The target was the probable flagellum biosynthesis repressor protein FlbT, from Pseudomonadota.

Target sequence: MPLKLSLKPGERFVVNGAVLQNGDRRAVLLLQNKASILREKDIIQPEDANTPARRIYFPIMMMYLDPSEADKFYDEFVLRLNEFMNAIRSTDVLKDCVSLSREVMAADYYKALTRCRKLLTYEQGLLGNVHSGLSERGEED

Starting nanobody, numbered sequentially along the chain: QVQLQESGGGLVQAGGSLRLSCAASGSTSGIRSMGWYRQAPGKQREFVAISILVLNFYAGSVKGRFTISRDNAKNTVYLQMNSLEPEDTAVYYCNVRKGGVDYWGQGTQVTVSA

A model of the two together, with the target as the first chain:
């Protein structure tokens, strides 16, 4: 399952817990085995965890990237997920939250991050619907 | 409005057990999560255990020793605390979140002597 990584000059990403930064020239790396990997675009900083869903994403990201600190970020994940689940009305989104929790408890952080991006997308849709007053648009079809 | 009443705290020797209870009353429909937090002197309040929907979560420091359970018909959450250590000494607070608002009990003291 080779993964090709095309790296821009100066691009950062993490592979198996090691932070890499490409040098001054474009590079291509081939990963011959499955690895824990996030590109710079999927890495958020603590100060950017500024929405309910991003506050869930950040601790999962940290548990995935640095397993040695997983216990520290697990408690944060629990608190943020609890806040989010209490605010959400959608049964489908709540089912995703339950699945997300099970993936995190099983230390399947890649799967959990993939699922959590769905929560980010859902959250973005809610913000887009607030100004139109149609937060339940699917139910009115 | 939700009112919370904790009970079951007290003094216990290290290695002992206590069972905390918290009954919610008032406008209790729509409660999704019930949980326990604690605050030791000079420390910030920290989560201990949270029950939400089908999930139970535990702080790392109590995992394997404490068990949260709920009786949804009675709107009551329980915390079974086993293998207590002096570090578990704190005021334990019941928490409920409803409609974006946190409700807190008055707290019950748990003291674990060496």
């Amino acid at each position: 399952m080779p993964l090709k990584l095309s790296l821009k000059p100066g691009e950062r990403f993490v592979v198996n817990g090691a932070v890499l930064q490409n040098g001054d020239r474009r590079a291509v790396l081939l990963l011959q085995n499955k690895a824990s990997i996030l590109r710079e675009k999927d890495i958020i900083q603590p100060e950017d965890a500024n929405t309910p869903a991003r506050r869930i994403y950040f601790p999962i990201m940290m548990m995935y990237l640095d397993p040695s600190e997983a216990d520290k970020f697990y408690d944060e994940f629990v608190l943020r997920l609890n806040e989010f689940m209490n605010a959400i009305r959608s049964t489908d989104v709540l089912k995703d939250c339950v699945s997300l929790s099970r993936e995190v408890m099983a230390a399947d952080y890649y799967k959990a991050l993939t699922r959590c991006r769905k929560l980010l997308t859902y959250e973005q849709g809610l913000l887009g619907n607030v100004h139109s007053g149609l937060s339940e648009r699917g139910e009115e079809d | 409005q939700v009112q919370l009443q904790e009970s079951g705290g007290g003094l216990v020797q290290a290695g002992g057990s206590l069972r905390l209870s918290c009954a919610a009353s008032g406008s209790t429909s729509g409660i999704r999560s019930m949980g326990w937090y604690r605050q030791a002197p000079g420390k910030q309040r920290e989560f201990v255990a949270i029950s939400i929907l089908v999930l139970n979560f535990y702080a790392g420091s109590v995992k394997g020793r404490f068990t949260i359970s709920r009786d949804n018909a009675k709107n009551t959450v329980y915390l079974q605390m086993n293998s207590l250590e002096p570090e578990d000494t704190a005021v334990y607070y019941c928490n409920v979140r409803k409609g974006g608002v946190d409700y807190w009990g008055q707290g019950t003291q748990v003291t674990v002597s060496a």

All structures and rankings here come from computed predictions of each variant's interface, not from measurements.

## Mutant 1: I50V

I50V removed one carbon from the binder's Ile50, a CDR2 residue that rested against the target's Asn82. The mutant ranked far worse than the starting design, which remained the current lead. It could not be placed reliably on FlbT, so we can only infer that the reach of isoleucine mattered, either for meeting Asn82 or for supporting neighbouring binder residues.

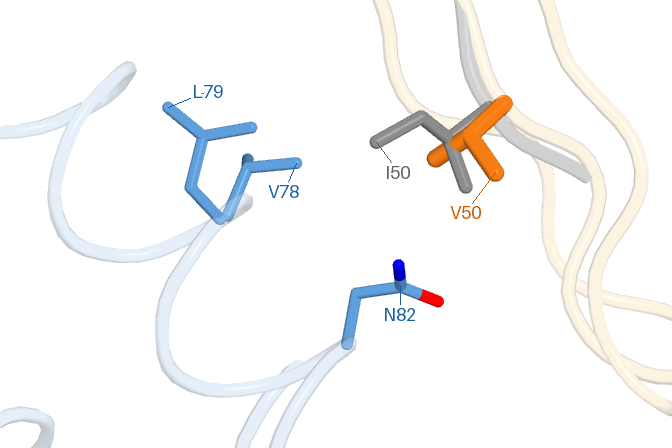
I50V laid onto the earlier pose, with the old side chain in gray, the new one in orange and target residues Val78, Leu79 and Asn82 in blue. In every panel, a dashed line is a polar contact in that particular model; the discussion ignores those that don't recur across predictions.

## Mutant 2: R32F+S33N

R32F+S33N changed two polar residues in CDR1. Arg32 had hydrogen bonded to the target backbone at Met85 and Ile88, and Ser33 to the target's Asn82 and Asn86. The pair ranked far worse and gave no dependable complex. A phenylalanine side chain cannot replace arginine's hydrogen bonds, a plausible cause, although the larger residue at 33 may also have contributed.

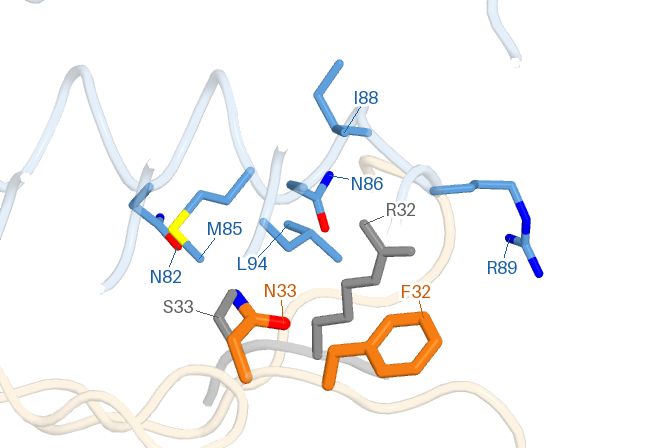
R32F+S33N beside target residues Asn82, Met85, Asn86 and Ile88.

## Mutant 3: R32K+G99S

R32K+G99S replaced the same backbone-binding arginine, along with a CDR3 glycine that had no consistent contact with FlbT. The ranking hardly moved, and the current lead was kept. Lys32 made the hydrogen bonds to the target's Met85 and Ile88 and also leaned on Asn86, while Ser99 found no regular partner. A long, positively charged donor seemed sufficient at 32, as one might expect opposite backbone carbonyls.

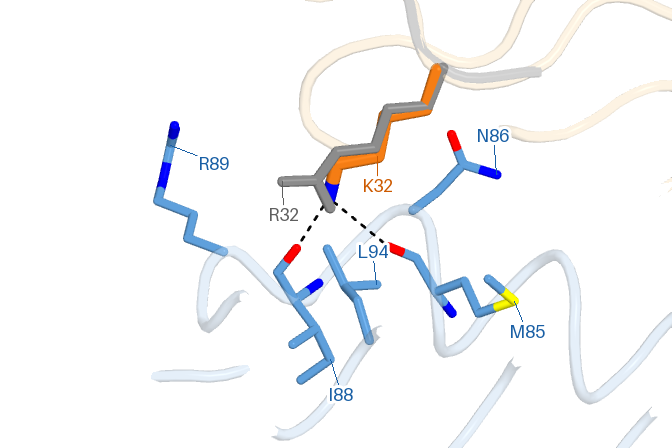
R32K with the target's Met85, Asn86 and Ile88.

## Mutant 4: R32L+I50T+V54W+R97T

R32L+I50T+V54W+R97T involved all three CDRs. Arg32 had held the target backbone, while Ile50, Val54 and Arg97 had touched the target's Asn82, Val98 and Asn86, respectively. This combination ranked far worse, with no trustworthy binding position. Losing the donor at 32 and shortening residue 50 were both reasonable suspects, but their effects could not be separated from the rest.

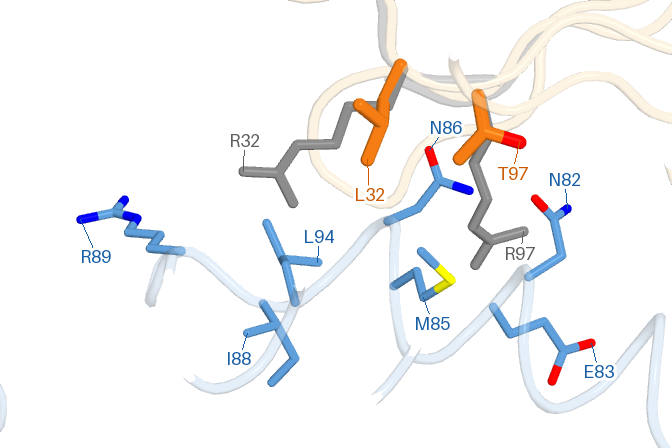
R32L and R97T laid onto the earlier pose, near the target's Met85, Asn86 and Ile88.

## Mutant 5: I50L+I52L+L53K+R97Y

In I50L+I52L+L53K+R97Y, the three original CDR2 residues had together covered the target's Asn82 and Met85, and Arg97 had met Asn86. The result ranked far worse than the current lead, and its placement was uncertain. A charged lysine may have suited the hydrophobic Met85 poorly, though the reshaped isoleucine positions or the new tyrosine could equally have been responsible.

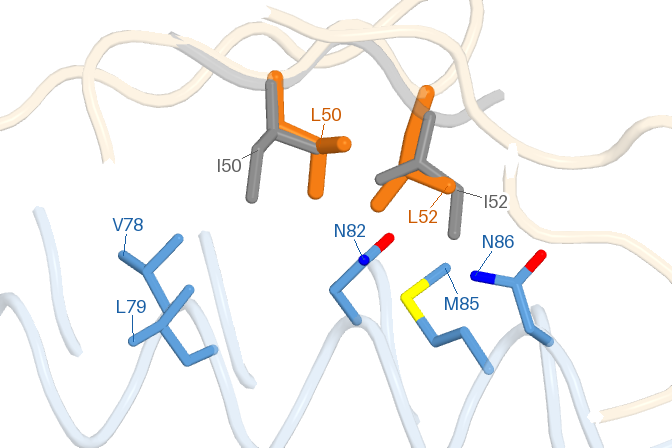
I50L and I52L superimposed on the earlier pose, with target residues Asn82 and Met85.

## Mutant 6: S33T

S33T added a methyl group to the CDR1 serine that hydrogen bonded to the target's Asn82 and Asn86. It ranked about level with the current lead and was not carried forward. Thr33 preserved both bonds and pressed against Asn82, while the binder's Ile50 lost its contact there. With the hydroxyl retained, one packing contact had apparently been traded for another.

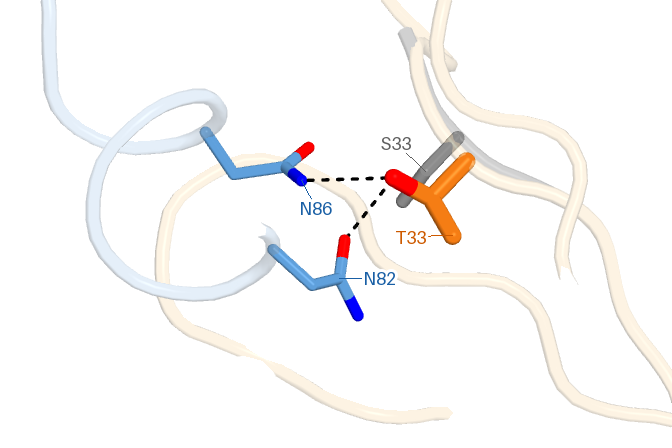
S33T next to the target's Asn82 and Asn86.

## Mutant 7: L55I

L55I moved the branch point of CDR2's Leu55, which had nestled among the target's Met85, Val98 and Ser101. The mutant ranked far worse, and no convincing complex emerged. Because the two residues match in size and are similarly hydrophobic, the likely problem was shape, either against the target helix or within the binder's own loop.

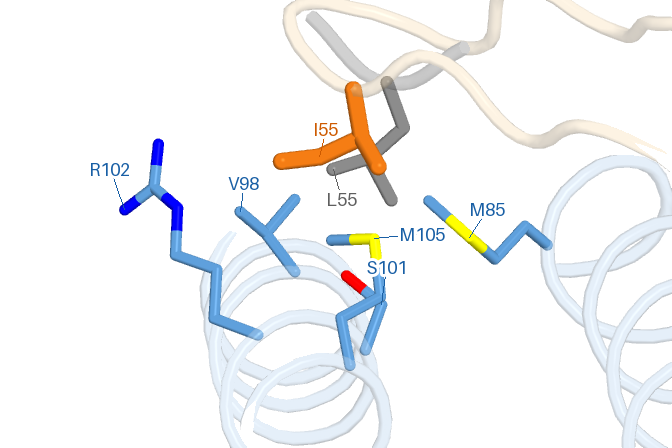
L55I among target residues Met85, Val98 and Ser101.

## Mutant 8: L55I+Y58R

L55I+Y58R combined that same leucine mutation with a change at Tyr58, a CDR2 residue that had only brushed the target's Tyr74 and Asp75. It too ranked far worse than the current lead and lacked a reliable placement. L55I alone had been enough to do this, so Arg58 evidently offered no rescue, but its own effect remained unknown.

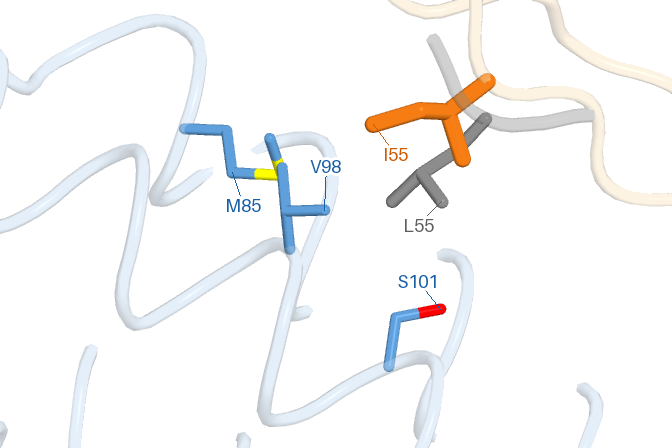
L55I laid onto the earlier pose, facing the target's Met85, Val98 and Ser101.

## Mutant 9: S33Q+A59I

S33Q+A59I enlarged two small binder residues: Ser33, bonded to the target's Asn82 and Asn86, and CDR2's Ala59, which grazed Asp75. The mutant ranked far worse, leaving its contacts unresolved. Glutamine can form hydrogen bonds but may have been too long for a site that accepted serine and threonine. Crowding by Ile59 was also possible.

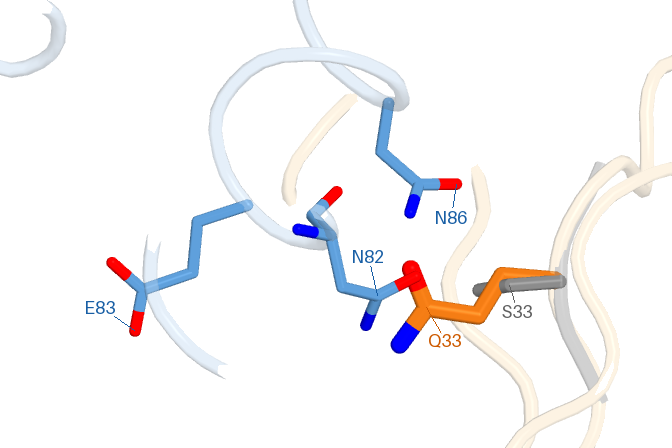
S33Q overlaid on the earlier pose, with the target's Asn82, Glu83 and Asn86.

## Mutant 10: V54A+L55T

V54A+L55T trimmed adjacent hydrophobic residues in CDR2. Both had touched the target's Val98, and Leu55 had also reached Met85 and Ser101. This mutant ranked far better and became the current lead.

Ala54 made no lasting contact, Thr55 only skimmed the target's Val98, Ser101 and Met105, and the binder's Ile52 lost its contact with Asn82. The contacts therefore did not explain the gain. Perhaps a less bulky loop settled more easily against the helix, but neither mutation was tested alone.

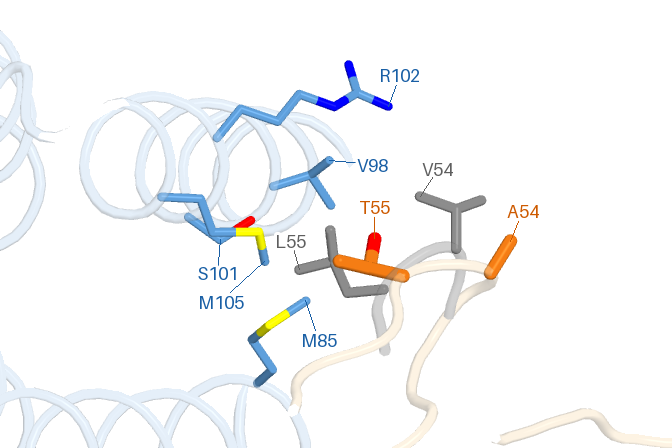
V54A+L55T opposite target residues Met85, Val98, Ser101 and Met105.

## Mutant 11: R97K

R97K exchanged the CDR3 arginine lying against the target's Asn86 for another positive residue. It ranked better and joined V54A+L55T in the current lead. Lys97 contacted Asn82 as well as Asn86, suggesting that its slimmer tip fitted beside the two asparagines more easily than a broad guanidinium group.

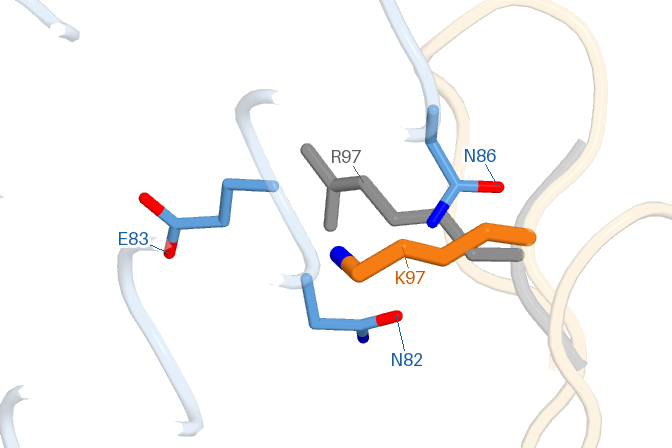
R97K alongside the target's Asn82, Glu83 and Asn86.

## Mutant 12: S33G+T55V+N56S+G100M

S33G+T55V+N56S+G100M altered the serine bonded to the target's Asn82 and Asn86, plus three less engaged residues. Thr55 had lightly touched the target's Val98 and Ser101, Asn56 had grazed Met105, and CDR3's Gly100 had no regular partner. The mutant ranked far worse and could not be positioned with confidence. Removing the hydroxyl at 33 was the most obvious chemical loss, though any of the four mutations could have contributed.

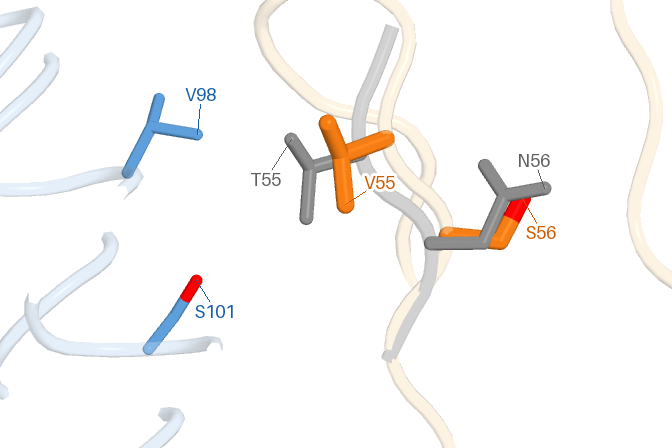
T55V and N56S laid onto the earlier pose, near the target's Val98 and Ser101.

## Mutant 13: I52Y+A59Q

I52Y+A59Q put larger, more polar groups into CDR2, where Ile52 had rested on the target's Met85 and Ala59 had just reached Asp75. Against the current lead it ranked far worse, with no clear binding mode. An aromatic ring may have been too bulky beside Met85, although Gln59 could not be excluded as the cause.

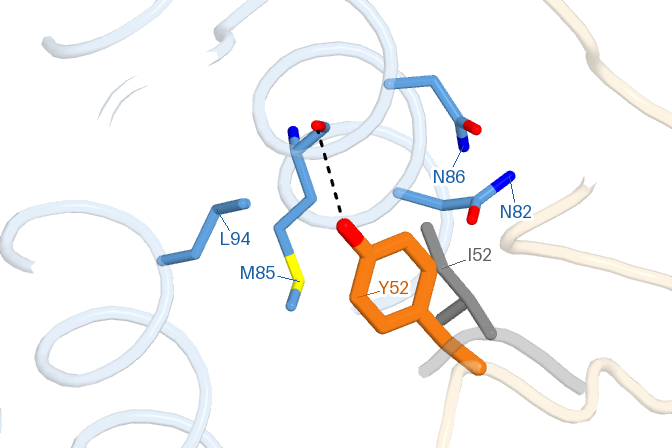
I52Y with target residues Asn82, Met85, Asn86 and Leu94.

## Mutant 14: R32F+I50H

R32F+I50H introduced two rings. In the current lead, Arg32 bonded to the target backbone at Met85 and Ile88 and lay against Asn86, while Ile50 met Asn82. The mutant ranked far worse and yielded no credible complex. This fitted a need for a donor at 32, but position 50 had already proved sensitive by itself.

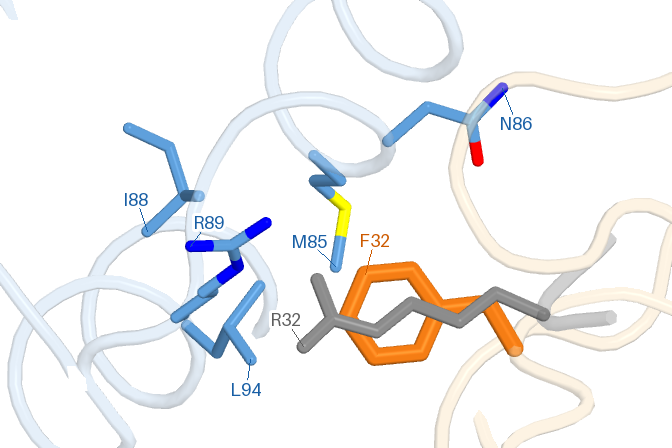
R32F beside the target's Met85, Asn86 and Ile88.

## Mutant 15: F57K+A59R

F57K+A59R placed two positive charges in CDR2. Phe57 had sat against the target's Val78, Ser101 and Met105, with Ala59 at the edge of Asp75. The pair ranked far worse, and its position on FlbT was unresolved. Putting a charge on that largely hydrophobic patch probably cost more than any attraction between Arg59 and Asp75 could repay.

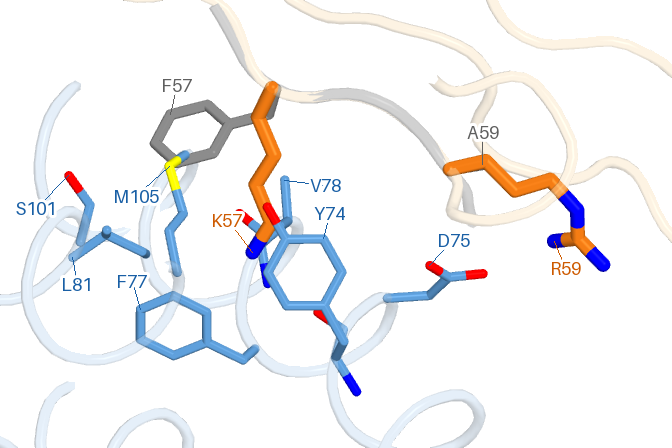
F57K+A59R superimposed on the earlier pose, with the target's Asp75, Val78, Ser101 and Met105.

## Mutant 16: T55H+Y58W

T55H+Y58W enlarged two CDR2 residues with only glancing contacts, Thr55 to the target's Val98 and Ser101, and Tyr58 to Tyr74. It ranked far worse, although the complex could still be interpreted. His55 pressed on Val98, Trp58 remained marginal at Tyr74, and the binder's Leu53 lost its packing against Met85. The histidine may have nudged the loop out of place, but the tryptophan's share was unknown.

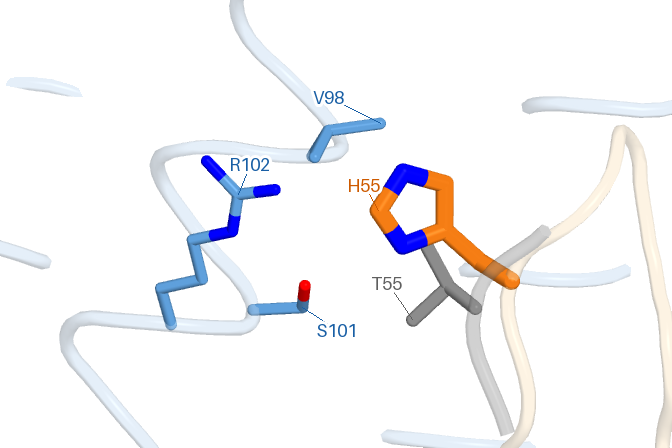
T55H facing target residues Val98, Ser101 and Arg102.

## Mutant 17: I52V+T55L+F57W+K98N

I52V+T55L+F57W+K98N shortened Ile52 over the target's Met85 and restored leucine where Thr55 had skimmed Val98 and Ser101. It also enlarged the ring facing Val78, Ser101 and Met105, and replaced a CDR3 lysine with no persistent contact. The mutant ranked better, and all four mutations entered the current lead.

Val52 still touched Met85, Leu55 regained Met85, Val98 and Ser101, and Asn98 of the binder stayed unengaged. Trp57 lay against the target's Val78, Leu81 and Asn82 and hydrogen bonded to Ser101. Backbone hydrogen bonds also appeared between binder Ser33 and target Asn86, and between binder Tyr58 and target Tyr74. Tryptophan's broad ring and NH donor offered an attractive explanation, though no mutant isolated it.

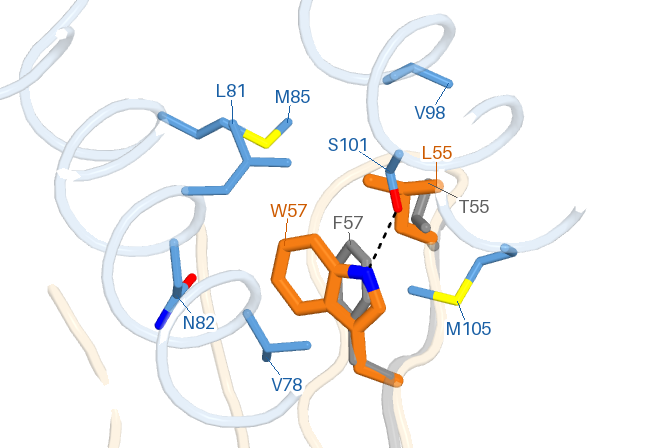
F57W and T55L with the target's Val78, Leu81, Asn82, Met85, Val98 and Ser101.

## Mutant 18: V52Y+Y58W

V52Y+Y58W added bulk at Val52, which touched the target's Met85, and at Tyr58, now linked to Tyr74 by a backbone hydrogen bond. It ranked far worse than the current lead and had no reliable placement. Crowding near Met85 was again plausible, but Tyr52 and Trp58 had each appeared in an earlier poorly ranked pair, so neither could be singled out.

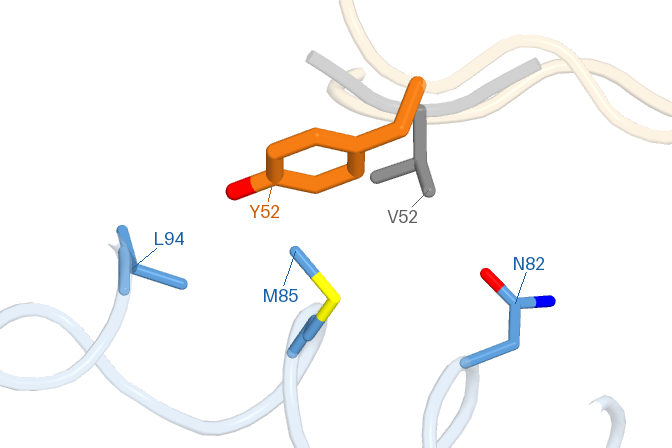
V52Y laid onto the earlier pose, near the target's Asn82, Met85 and Leu94.

## The final design and what FlbT favored

The best design was mutant 17, which carried I52V+V54A+F57W+R97K+K98N relative to the start. It ranked far better than the starting nanobody, and its interface was predicted with confidence.

Final sequence: QVQLQESGGGLVQAGGSLRLSCAASGSTSGIRSMGWYRQAPGKQREFVAISVLALNWYAGSVKGRFTISRDNAKNTVYLQMNSLEPEDTAVYYCNVKNGGVDYWGQGTQVTVSA

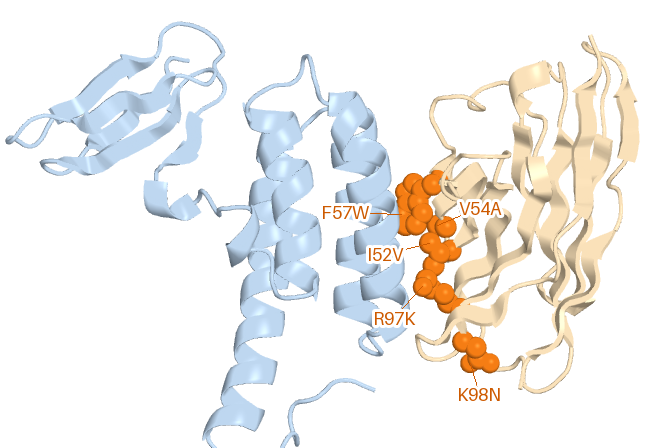
The whole final complex, with the target in pale blue, the binder in pale orange and side chains that differ from the start as orange spheres.

The predictions favored a binder that paired polar contacts around the target's Asn82 and Asn86 with hydrophobic cover for the neighbouring helical surface. On the polar side, that meant arginine or lysine at binder position 32 to reach the backbone of Met85 and Ile88, serine or threonine at 33 for the two asparagines, and lysine in preference to arginine at 97.

On the hydrophobic side, Ile50 sat against the target's Asn82, while the aliphatic Val52, Leu53 and Leu55 gathered around Met85, with Leu53 also reaching Leu94. Position 57 favored an aromatic ring against Val78, with tryptophan also bonding to Ser101. The best-ranked designs had a small alanine at 54 beside leucine or threonine at 55. The framework's Tyr37 and Phe47 covered the target's helix around Leu79, but were never varied.

The clearest things to avoid were I50V and L55I, each very costly alone despite looking conservative. With less certainty, because they came in combinations, the predictions also disfavored hydrophobic residues at 32, loss of the small hydroxyl side chain at 33, tyrosine at 52, lysine at 53 or 57, histidine at 55, and bulkier replacements at 58 and 59.